# Side-chain requirements of a minibinder against the putative sulfurtransferase DsrE

An exposed β-strand edge beside nonpolar helix faces poses a double chemical problem: a binder must satisfy backbone hydrogen bonds while covering hydrophobic side chains bordered by charges. The archaeal putative sulfurtransferase DsrE presented such a site to a 94-residue minibinder. All structures and binding outcomes below were computational estimates, and none was measured.

Target sequence: MEKKTLGILLNTSPYTFQNSHTFYDLCKAALAKGYGVKVFLFVDGVINAHLNQDPDPDRPMNEKFQELADEGVQFQCCGLCTSARGFDQAGGDFIPGVEVTGLTEFAEIIGEIERFVTLST

Starting binder sequence: NNVNSKESISEFVDEAFANPDAKVFVATQGGDQKEVLREVRREFRGMRRYELRVVRELEESGDDSPEARRELRRHKRAAKEYRDEIKDMEKVIN

Modelled complex:
Amino acid sequence: MEKKTLGILLNTSPYTFQNSHTFYDLCKAALAKGYGVKVFLFVDGVINAHLNQDPDPDRPMNEKFQELADEGVQFQCCGLCTSARGFDQAGGDFIPGVEVTGLTEFAEIIGEIERFVTLST
Amino acid sequence: NNVNSKESISEFVDEAFANPDAKVFVATQGGDQKEVLREVRREFRGMRRYELRVVRELEESGDDSPEARRELRRHKRAAKEYRDEIKDMEKVIN
């Protein structure tokens, strides 16, 4: 029997909008219900996975995203979006829980899953 | 679908999987769902245009190696997937 998987598109940066906090709660709820979770980080959403965030006094969002990855959330991150922002996966800029891919891989995720969610600002 | 609390987020997940007729959902904090879907549709149209541009470039290259043919099929499939998702969103928008 197949485990159902929720797909999520996240395209907003941390700390500017509530979307990353809503996203975190959404993942926790889906995991608690026994669903798989696959996430595509797009546009500014790639910033959530960048190492060395220091949002004093808040908990760093990259730590929350790594926690989700450790709990089984599969993260992919748009490589064009990371390059446009000067980030370098080979240089170790991202949490280890994220794979840098692209729009073709995102289409493959959408084709594999039954339900897909995007977040509104 | 409004998501203003952990309880409403939990309900949103249940409702998304209970609905057999829709694949794409919007988690919003009070926004107009159809307007948000129109924005996502615009993004997907751009993603489809990107995939079709790669298809065109590969076809114009003249490379008919097995590797090039595999990449061509992959990008064509991706473009079709974005088209299918746009159609699915249009069922909700219209």
């Amino acid at each position: 029997m197949e485990k159902k998987t929720l797909g999520i598109l996240l395209n907003t940066s941390p700390y500017t909008f509530q979307n990353s906090h809503t996203f975190y709660d959404l993942c926790k709820a889906a995991l608690a219900k026994g669903y798989g979770v696959k996430v595509f980080l797009f546009v500014d959403g790639v910033i959530n996975a960048h190492l060395n965030q220091d949002p004093d006094p808040d908990r760093p969002m990259n730590e929350k995203f790594q926690e989700l990855a450790d709990e089984g959330v599969q993260f992919q991150c748009c490589g064009l979006c990371t390059s446009a922002r000067g980030f370098d996966q080979a240089g170790g800029d991202f949490i280890p829980g994220v794979e840098v891919t692209g729009l073709t891989e995102f289409a493959e995720i959408i084709g594999e899953i039954e339900r897909f969610v995007t977040l509104s600002t | 679908n409004n998501v203003n609390s952990k309880e409403s987020i939990s309900e949103f997940v249940d409702e998304a999987f209970a609905n057999p007729d829709a694949k794409v959902f919007v988690a919003t904090q009070g926004g107009d769902q159809k307007e948000v879907l129109r924005e996502v549709r615009r993004e997907f149209r751009g993603m489809r245009r990107y995939e079709l541009r790669v298809v065109r470039e590969l076809e114009e290259s003249g490379d008919d190696s097995p590797e090039a043919r595999r990449e061509l099929r992959r990008h064509k499939r991706a473009a079709k997937e974005y088209r299918d998702e746009i159609k699915d969103m249009e069922k909700v928008i219209n």

In the starting model, the binder's strand paired with target residues Phe116 to Ser120. Binder helix 1 lay against target Leu26, Lys33 and Tyr35, while helices 2 and 3 covered target Leu103 to Gly111. Each variant was made from, and compared with, the best design so far, called the working design.

1. The combination of F17K in helix 1 with F25M and V26Q in the strand was predicted to be severely harmful. Binder Phe17 had rested against target Lys4, Thr5, Leu6, Tyr35 and Arg115, whereas lysine found no lasting partner. Met25 lost the backbone pairing with target Phe116, Gln26 remained marginal, and the binder sat differently. Placing a charge in an aromatic ring's niche plausibly contributed.

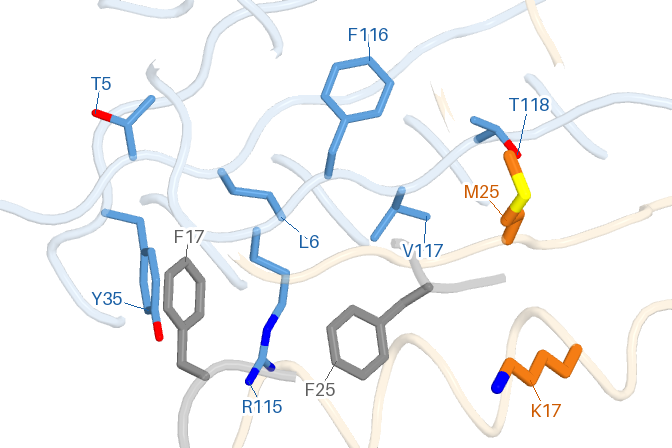
F25M and F17K are shown with old side chains gray, new ones orange, and target residues, including Leu6, Tyr35 and Arg115, blue. Throughout, dashed lines are the polar contacts of just the one model drawn; the description keeps to bonds found in a majority of the models.

2. F17M, with the loop substitutions A22E and K23M, was also predicted to be very harmful. Binder Lys23 had paired with the backbone of target Phe116 and contacted Ile110 and Ile113, while Ala22 only grazed target Arg115. The variant could not be placed reliably, leaving the cause unresolved.

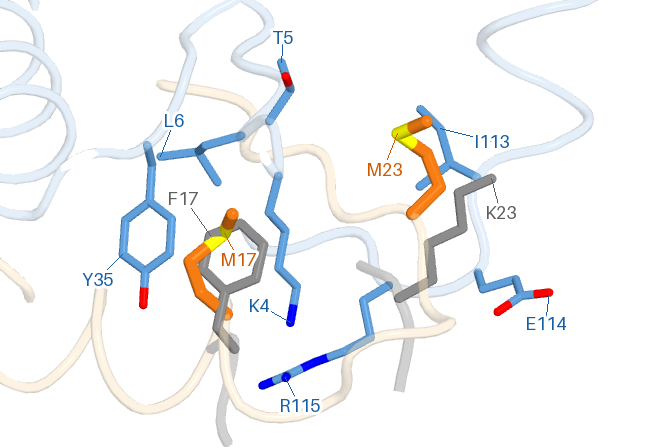
F17M and K23M appear with target Leu6, Tyr35, Ile113 and Arg115.

3. Together, I9L, E51K and R74M, one in each helix, were predicted to do great harm. Leu9 kept its contacts with target Asp25 and Leu26, and Lys51 still hydrogen-bonded to target Thr104. Met74, however, lost arginine's salt bridges to target Glu105 and Glu108, suggesting that this acidic patch favored a positive partner.

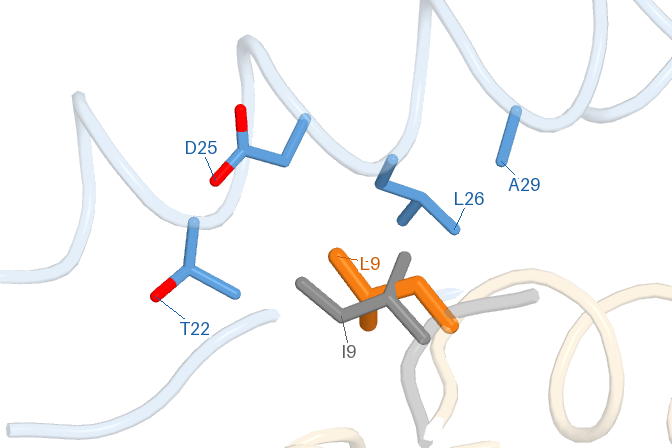
I9L is shown beside target Thr22, Asp25, Leu26 and Ala29.

4. Pairing F17W with E43L in helix 2 was strongly harmful in the prediction. Glu43 had hydrogen-bonded to target Asn11, which a leucine side chain cannot do, and tryptophan may have fitted poorly in the Phe17 niche. No dependable complex emerged to test either idea.

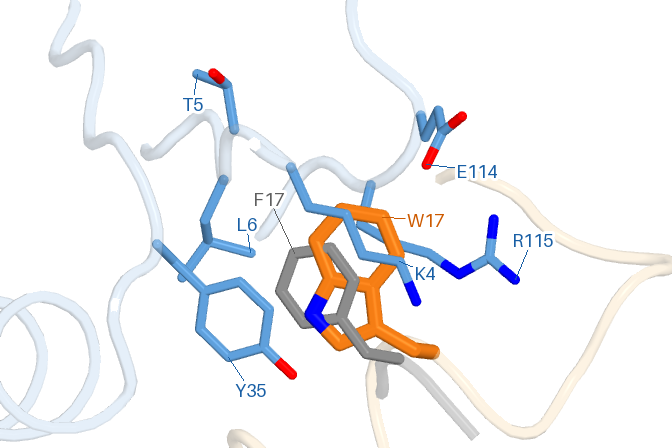
F17W is drawn among target Lys4, Leu6, Tyr35 and Arg115.

5. For A16K, Y50I and A78S, spread over the three helices, the predicted effect was highly harmful. Previously, the Ala16 backbone had bonded to target Arg115, Tyr50 had covered target Leu80 and Leu103, and Ala78 had met target Thr104. Without a trustworthy new arrangement, the contacts could not explain the loss.

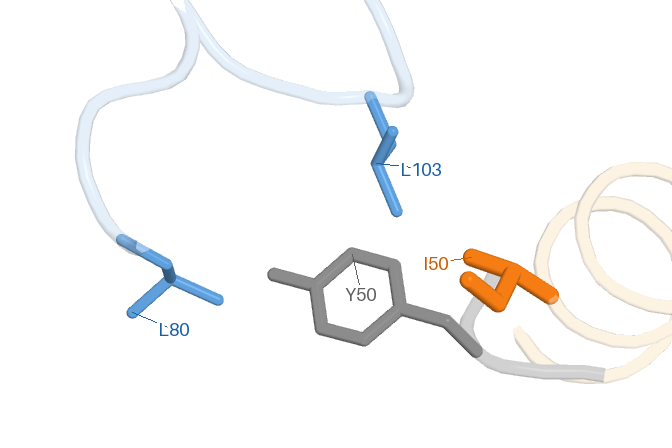
Y50I appears next to target Leu80 and Leu103.

6. K23E, with A78R and E81M in helix 3, was predicted to be severely harmful. Glu81 had lain along target Ala107, Ile110 and Gly111. Reversing the loop's charge or crowding target Thr104 with arginine could have mattered, but the variant's placement was too uncertain to tell.

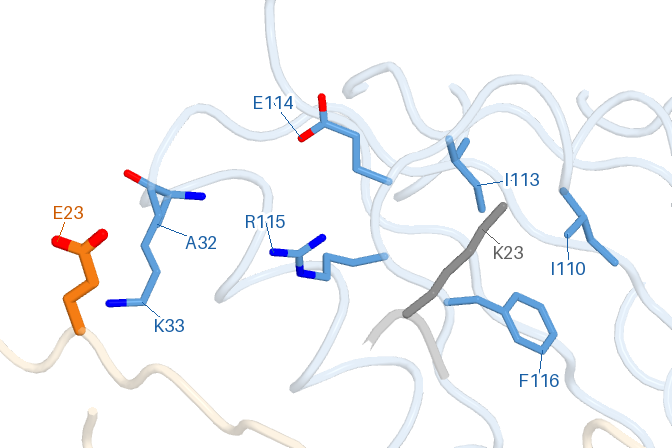
K23E is superimposed on the earlier design's pose, with target Ile110, Ile113, Glu114 and Arg115.

7. The helix 2 substitutions M47A and E51I were predicted to be harmless, though without benefit. Ala47 kept target Leu103 but no longer reached Phe42 or Phe106, and Ile51 exchanged hydrogen bonds to target Thr104 for contact with Leu103. New packing elsewhere, including binder Val40 against target Leu9, may have compensated. The starting sequence remained the working design.

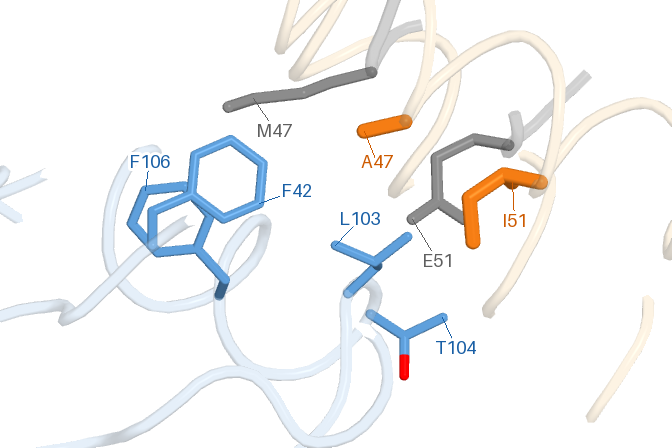
M47A and E51I are shown with target Phe42, Leu103, Thr104 and Phe106.

8. E43Q in helix 2 and E81N in helix 3 were predicted to be helpful. Gln43 lost the hydrogen bond to target Asn11, while the shorter Asn81 gained one to the backbone of target Ala107. Binder Tyr82 also gained contact with target Ile110. Neutral amides may have been cheaper than carboxylates to bury on this largely nonpolar face. Neither substitution was tested alone, and both were carried forward.

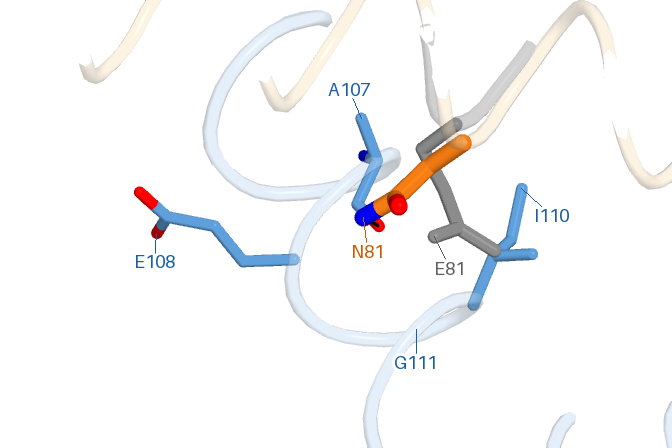
E81N is drawn beside target Ala107, Glu108, Ile110 and Gly111.

9. V13M and A16Y in helix 1, with Y82W in helix 3, proved very harmful in the calculation. Met13 and Tyr16 extended their packing to target residues including Leu26 and Val117, respectively. Trp82, however, lost tyrosine's hydrogen bonds to the backbone of target Leu103 and Ala107. The added packing apparently could not repay the missing hydroxyl, or itself introduced strain.

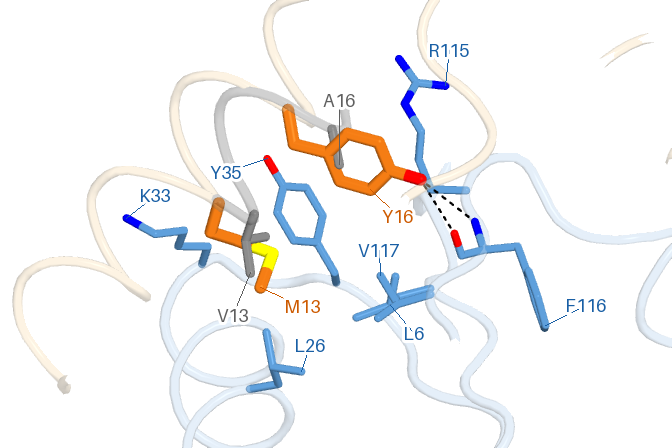
V13M and A16Y appear with target Leu26, Tyr35, Arg115 and Val117.

10. Combining V40H and E51D in helix 2 was predicted to be strongly harmful. His40 added hydrogen bonds to target Asn11 and Thr118, whereas Asp51 held target Thr104 but no longer bonded to its backbone. Binder Tyr50 lost target Leu103, and binder His75 lost its bond to Thr104. A bulkier residue at 40 or a shorter one at 51 may have unsettled the helix.

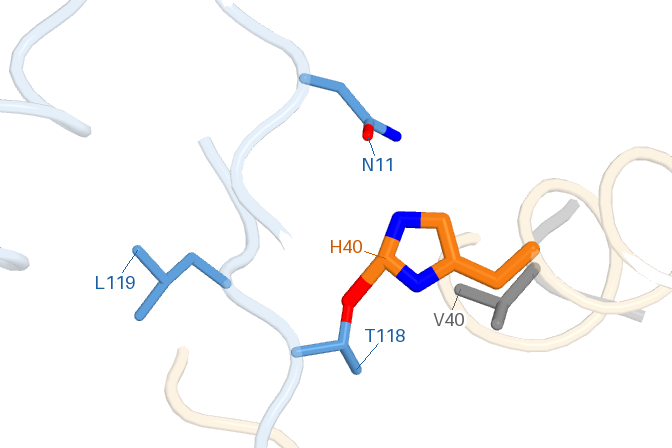
V40H is shown with target Asn11, Thr118 and Leu119.

11. N19L in a loop, V24I in the strand and F44M in helix 2 left predicted binding essentially unchanged. Leu19 preserved the bond to target Arg115, consistent with its use of the binder backbone. Ile24 only brushed target Phe116, but Met44 still covered target Phe106, Ile110 and Phe116, so a ring seemed unnecessary there. The substitutions were not retained.

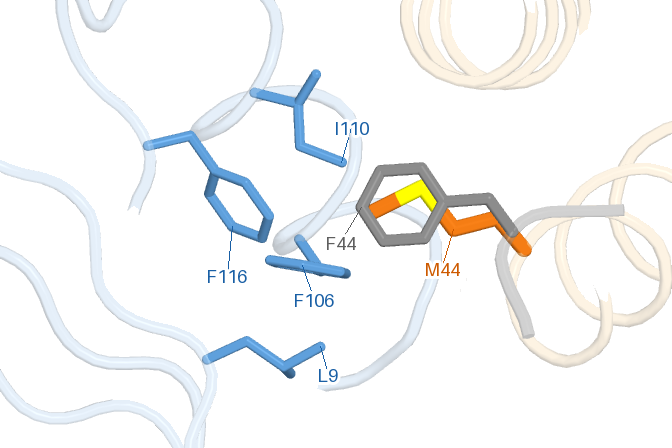
F44M is drawn among target Leu9, Phe106, Ile110 and Phe116.

12. With D14E in helix 1, K23E and E51Y, the prediction was for severe harm. Asp14 had formed a salt bridge with target Lys33, Glu51 had bonded to target Thr104, and Lys23 had touched target Glu114. Repulsion between Glu114 and the new Glu23 was conceivable, but no credible binding geometry was obtained, and repulsion would not explain the earlier K23M variant.

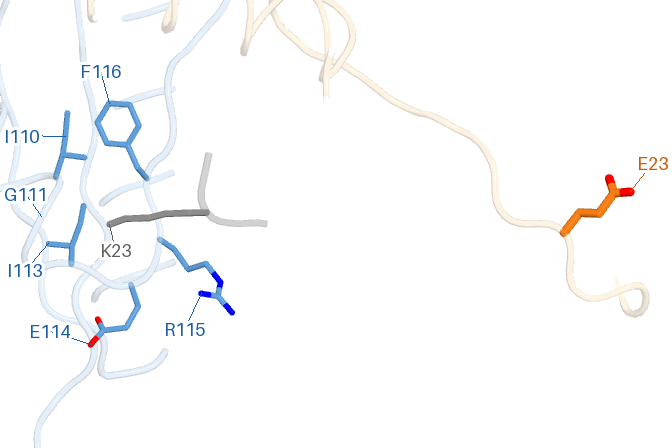
K23E is overlaid on the earlier design's pose, near target Ile110, Glu114 and Phe116.

13. S10D, Q43L and E85Q, one per helix, were predicted to be harmless but no better. Asp10 turned a hydrogen bond with target Lys33 into a salt bridge, Leu43 met target Phe42, and Gln85 added target Phe116. Binder Lys23 lost its bonds to the backbone of target Ile110 and Ile113, perhaps offsetting these gains. The working design stood.

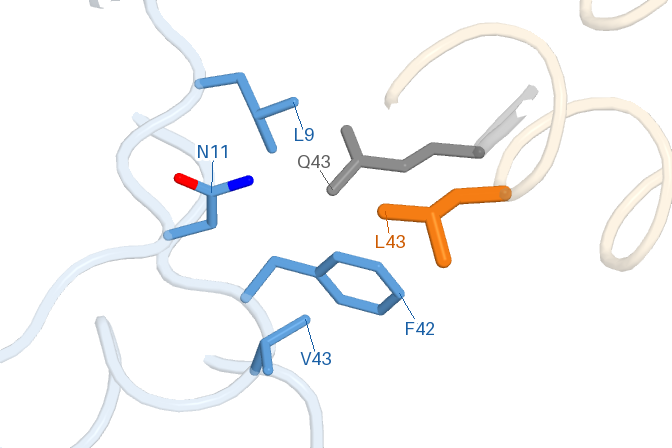
Q43L appears beside target Leu9, Asn11, Phe42 and Val43.

14. V26A in the strand, V40T in helix 2 and K80E in helix 3 had a helpful predicted effect. Threonine, close to valine in shape, kept the packing against target Thr118 and added a hydrogen bond to it. Ala26 stayed peripheral, and position 80 had no persistent target contact before or after. Thr40 thus offered the most visible explanation, though an unproven one. All three entered the working design.

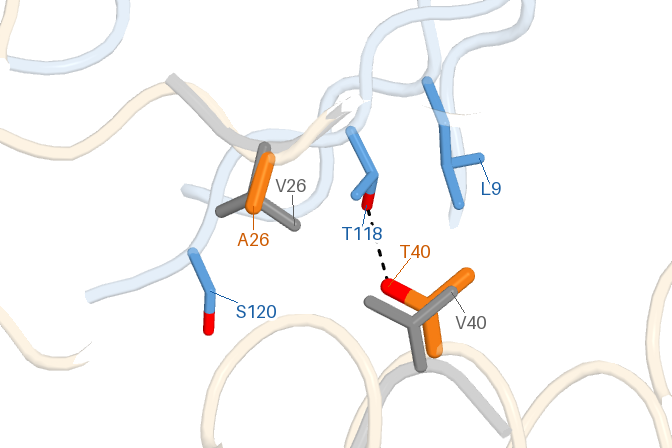
V40T and V26A are shown with target Leu9, Thr118 and Ser120.

15. V3I near the amino terminus, V24Y in the strand and E39R in helix 2 were predicted to be harmful. Ile3 and Tyr24 kept their respective target partners, Thr22 and Phe116, and Arg39 gained a bond to target Ser120. Binder Lys23 and Tyr82 both lost packing, possibly because the large Tyr24 crowded them.

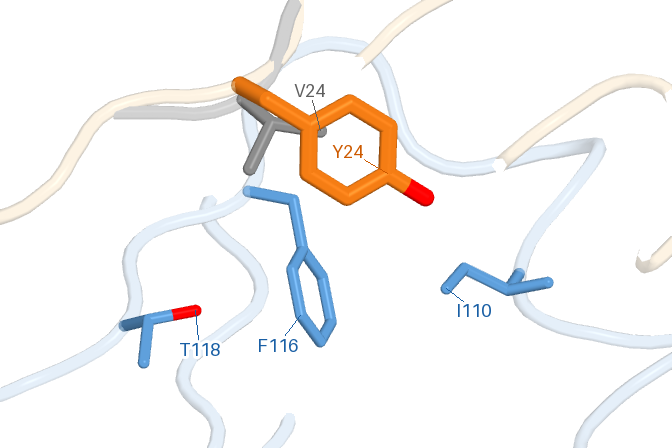
V24Y is drawn with target Ile110, Phe116 and Thr118.

16. N19H in the loop, A27R in the strand and A78Q in helix 3 were computed to be highly harmful. His19 and Arg27 preserved their backbone bonds, but Gln78 left target Thr104 for Ala107 and Glu108. Binder Val3 and Gln29 also lost contacts with target Thr22. Replacing small alanines may have shifted the fit.

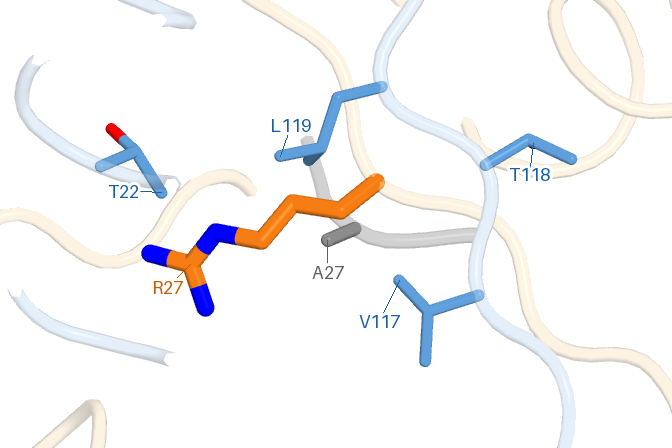
A27R appears with target Thr22, Val117, Thr118 and Leu119.

17. E39I, F44I and M47F, all in helix 2, were predicted to be helpful. Ile39 lay clear of the target, and Ile44 only skimmed target Phe106 and Ile110. Phe47 kept methionine's target partners, Phe42, Leu103 and Phe106, while binder Thr40 and Glu85 gained contact with target Phe116. A ring may have fitted this aromatic patch better from position 47 than from 44. The three substitutions were kept together.

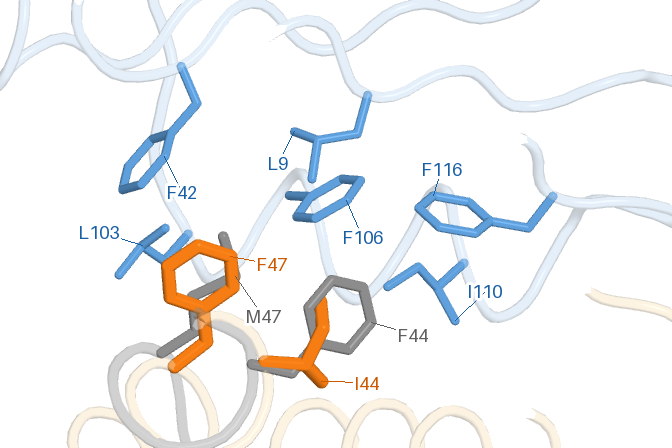
M47F and F44I are shown among target Phe42, Leu103, Phe106, Ile110 and Phe116.

The best design overall was variant 17, which carried V26A, E39I, V40T, E43Q, F44I, M47F, K80E and E81N. Its interface was modelled with confidence, and its predicted binding was far better than that of the start.

Final binder sequence: NNVNSKESISEFVDEAFANPDAKVFAATQGGDQKEVLRITRRQIRGFRRYELRVVRELEESGDDSPEARRELRRHKRAAENYRDEIKDMEKVIN

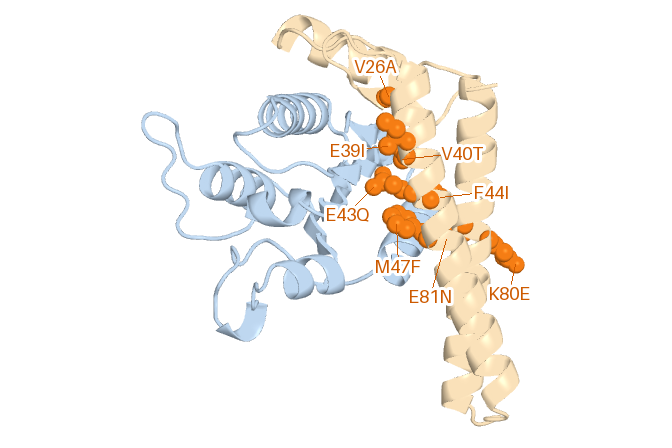
The whole final complex is shown with the target pale blue, the binder pale orange, and side chains differing from the start as orange spheres.

The predictions favored a binder strand paired through residues 23, 25 and 27 with target Phe116 and Thr118, flanked by nonpolar packing. On one side, binder Ile9, Phe12, Val13 and Phe17 covered the region around target Leu26 and Tyr35. On the other, they favored an aromatic residue at binder position 47 alongside a smaller aliphatic one at 44. The preferred polar groups were compact or precisely placed: Thr40 at target Thr118, Asn81 and Tyr82 at the target's helical backbone, neutral Gln43 near target Asn11, and Arg74 beside target Glu105 and Glu108.

The predictions disfavored every variant that replaced binder Phe17 or Lys23, enlarged Ala16 or Ala78, or removed Arg74 or Tyr82, although these substitutions always came with others. Additional contacts alone did not ensure better predicted binding, and extra bulk was best avoided wherever it disturbed existing packing and hydrogen bonds.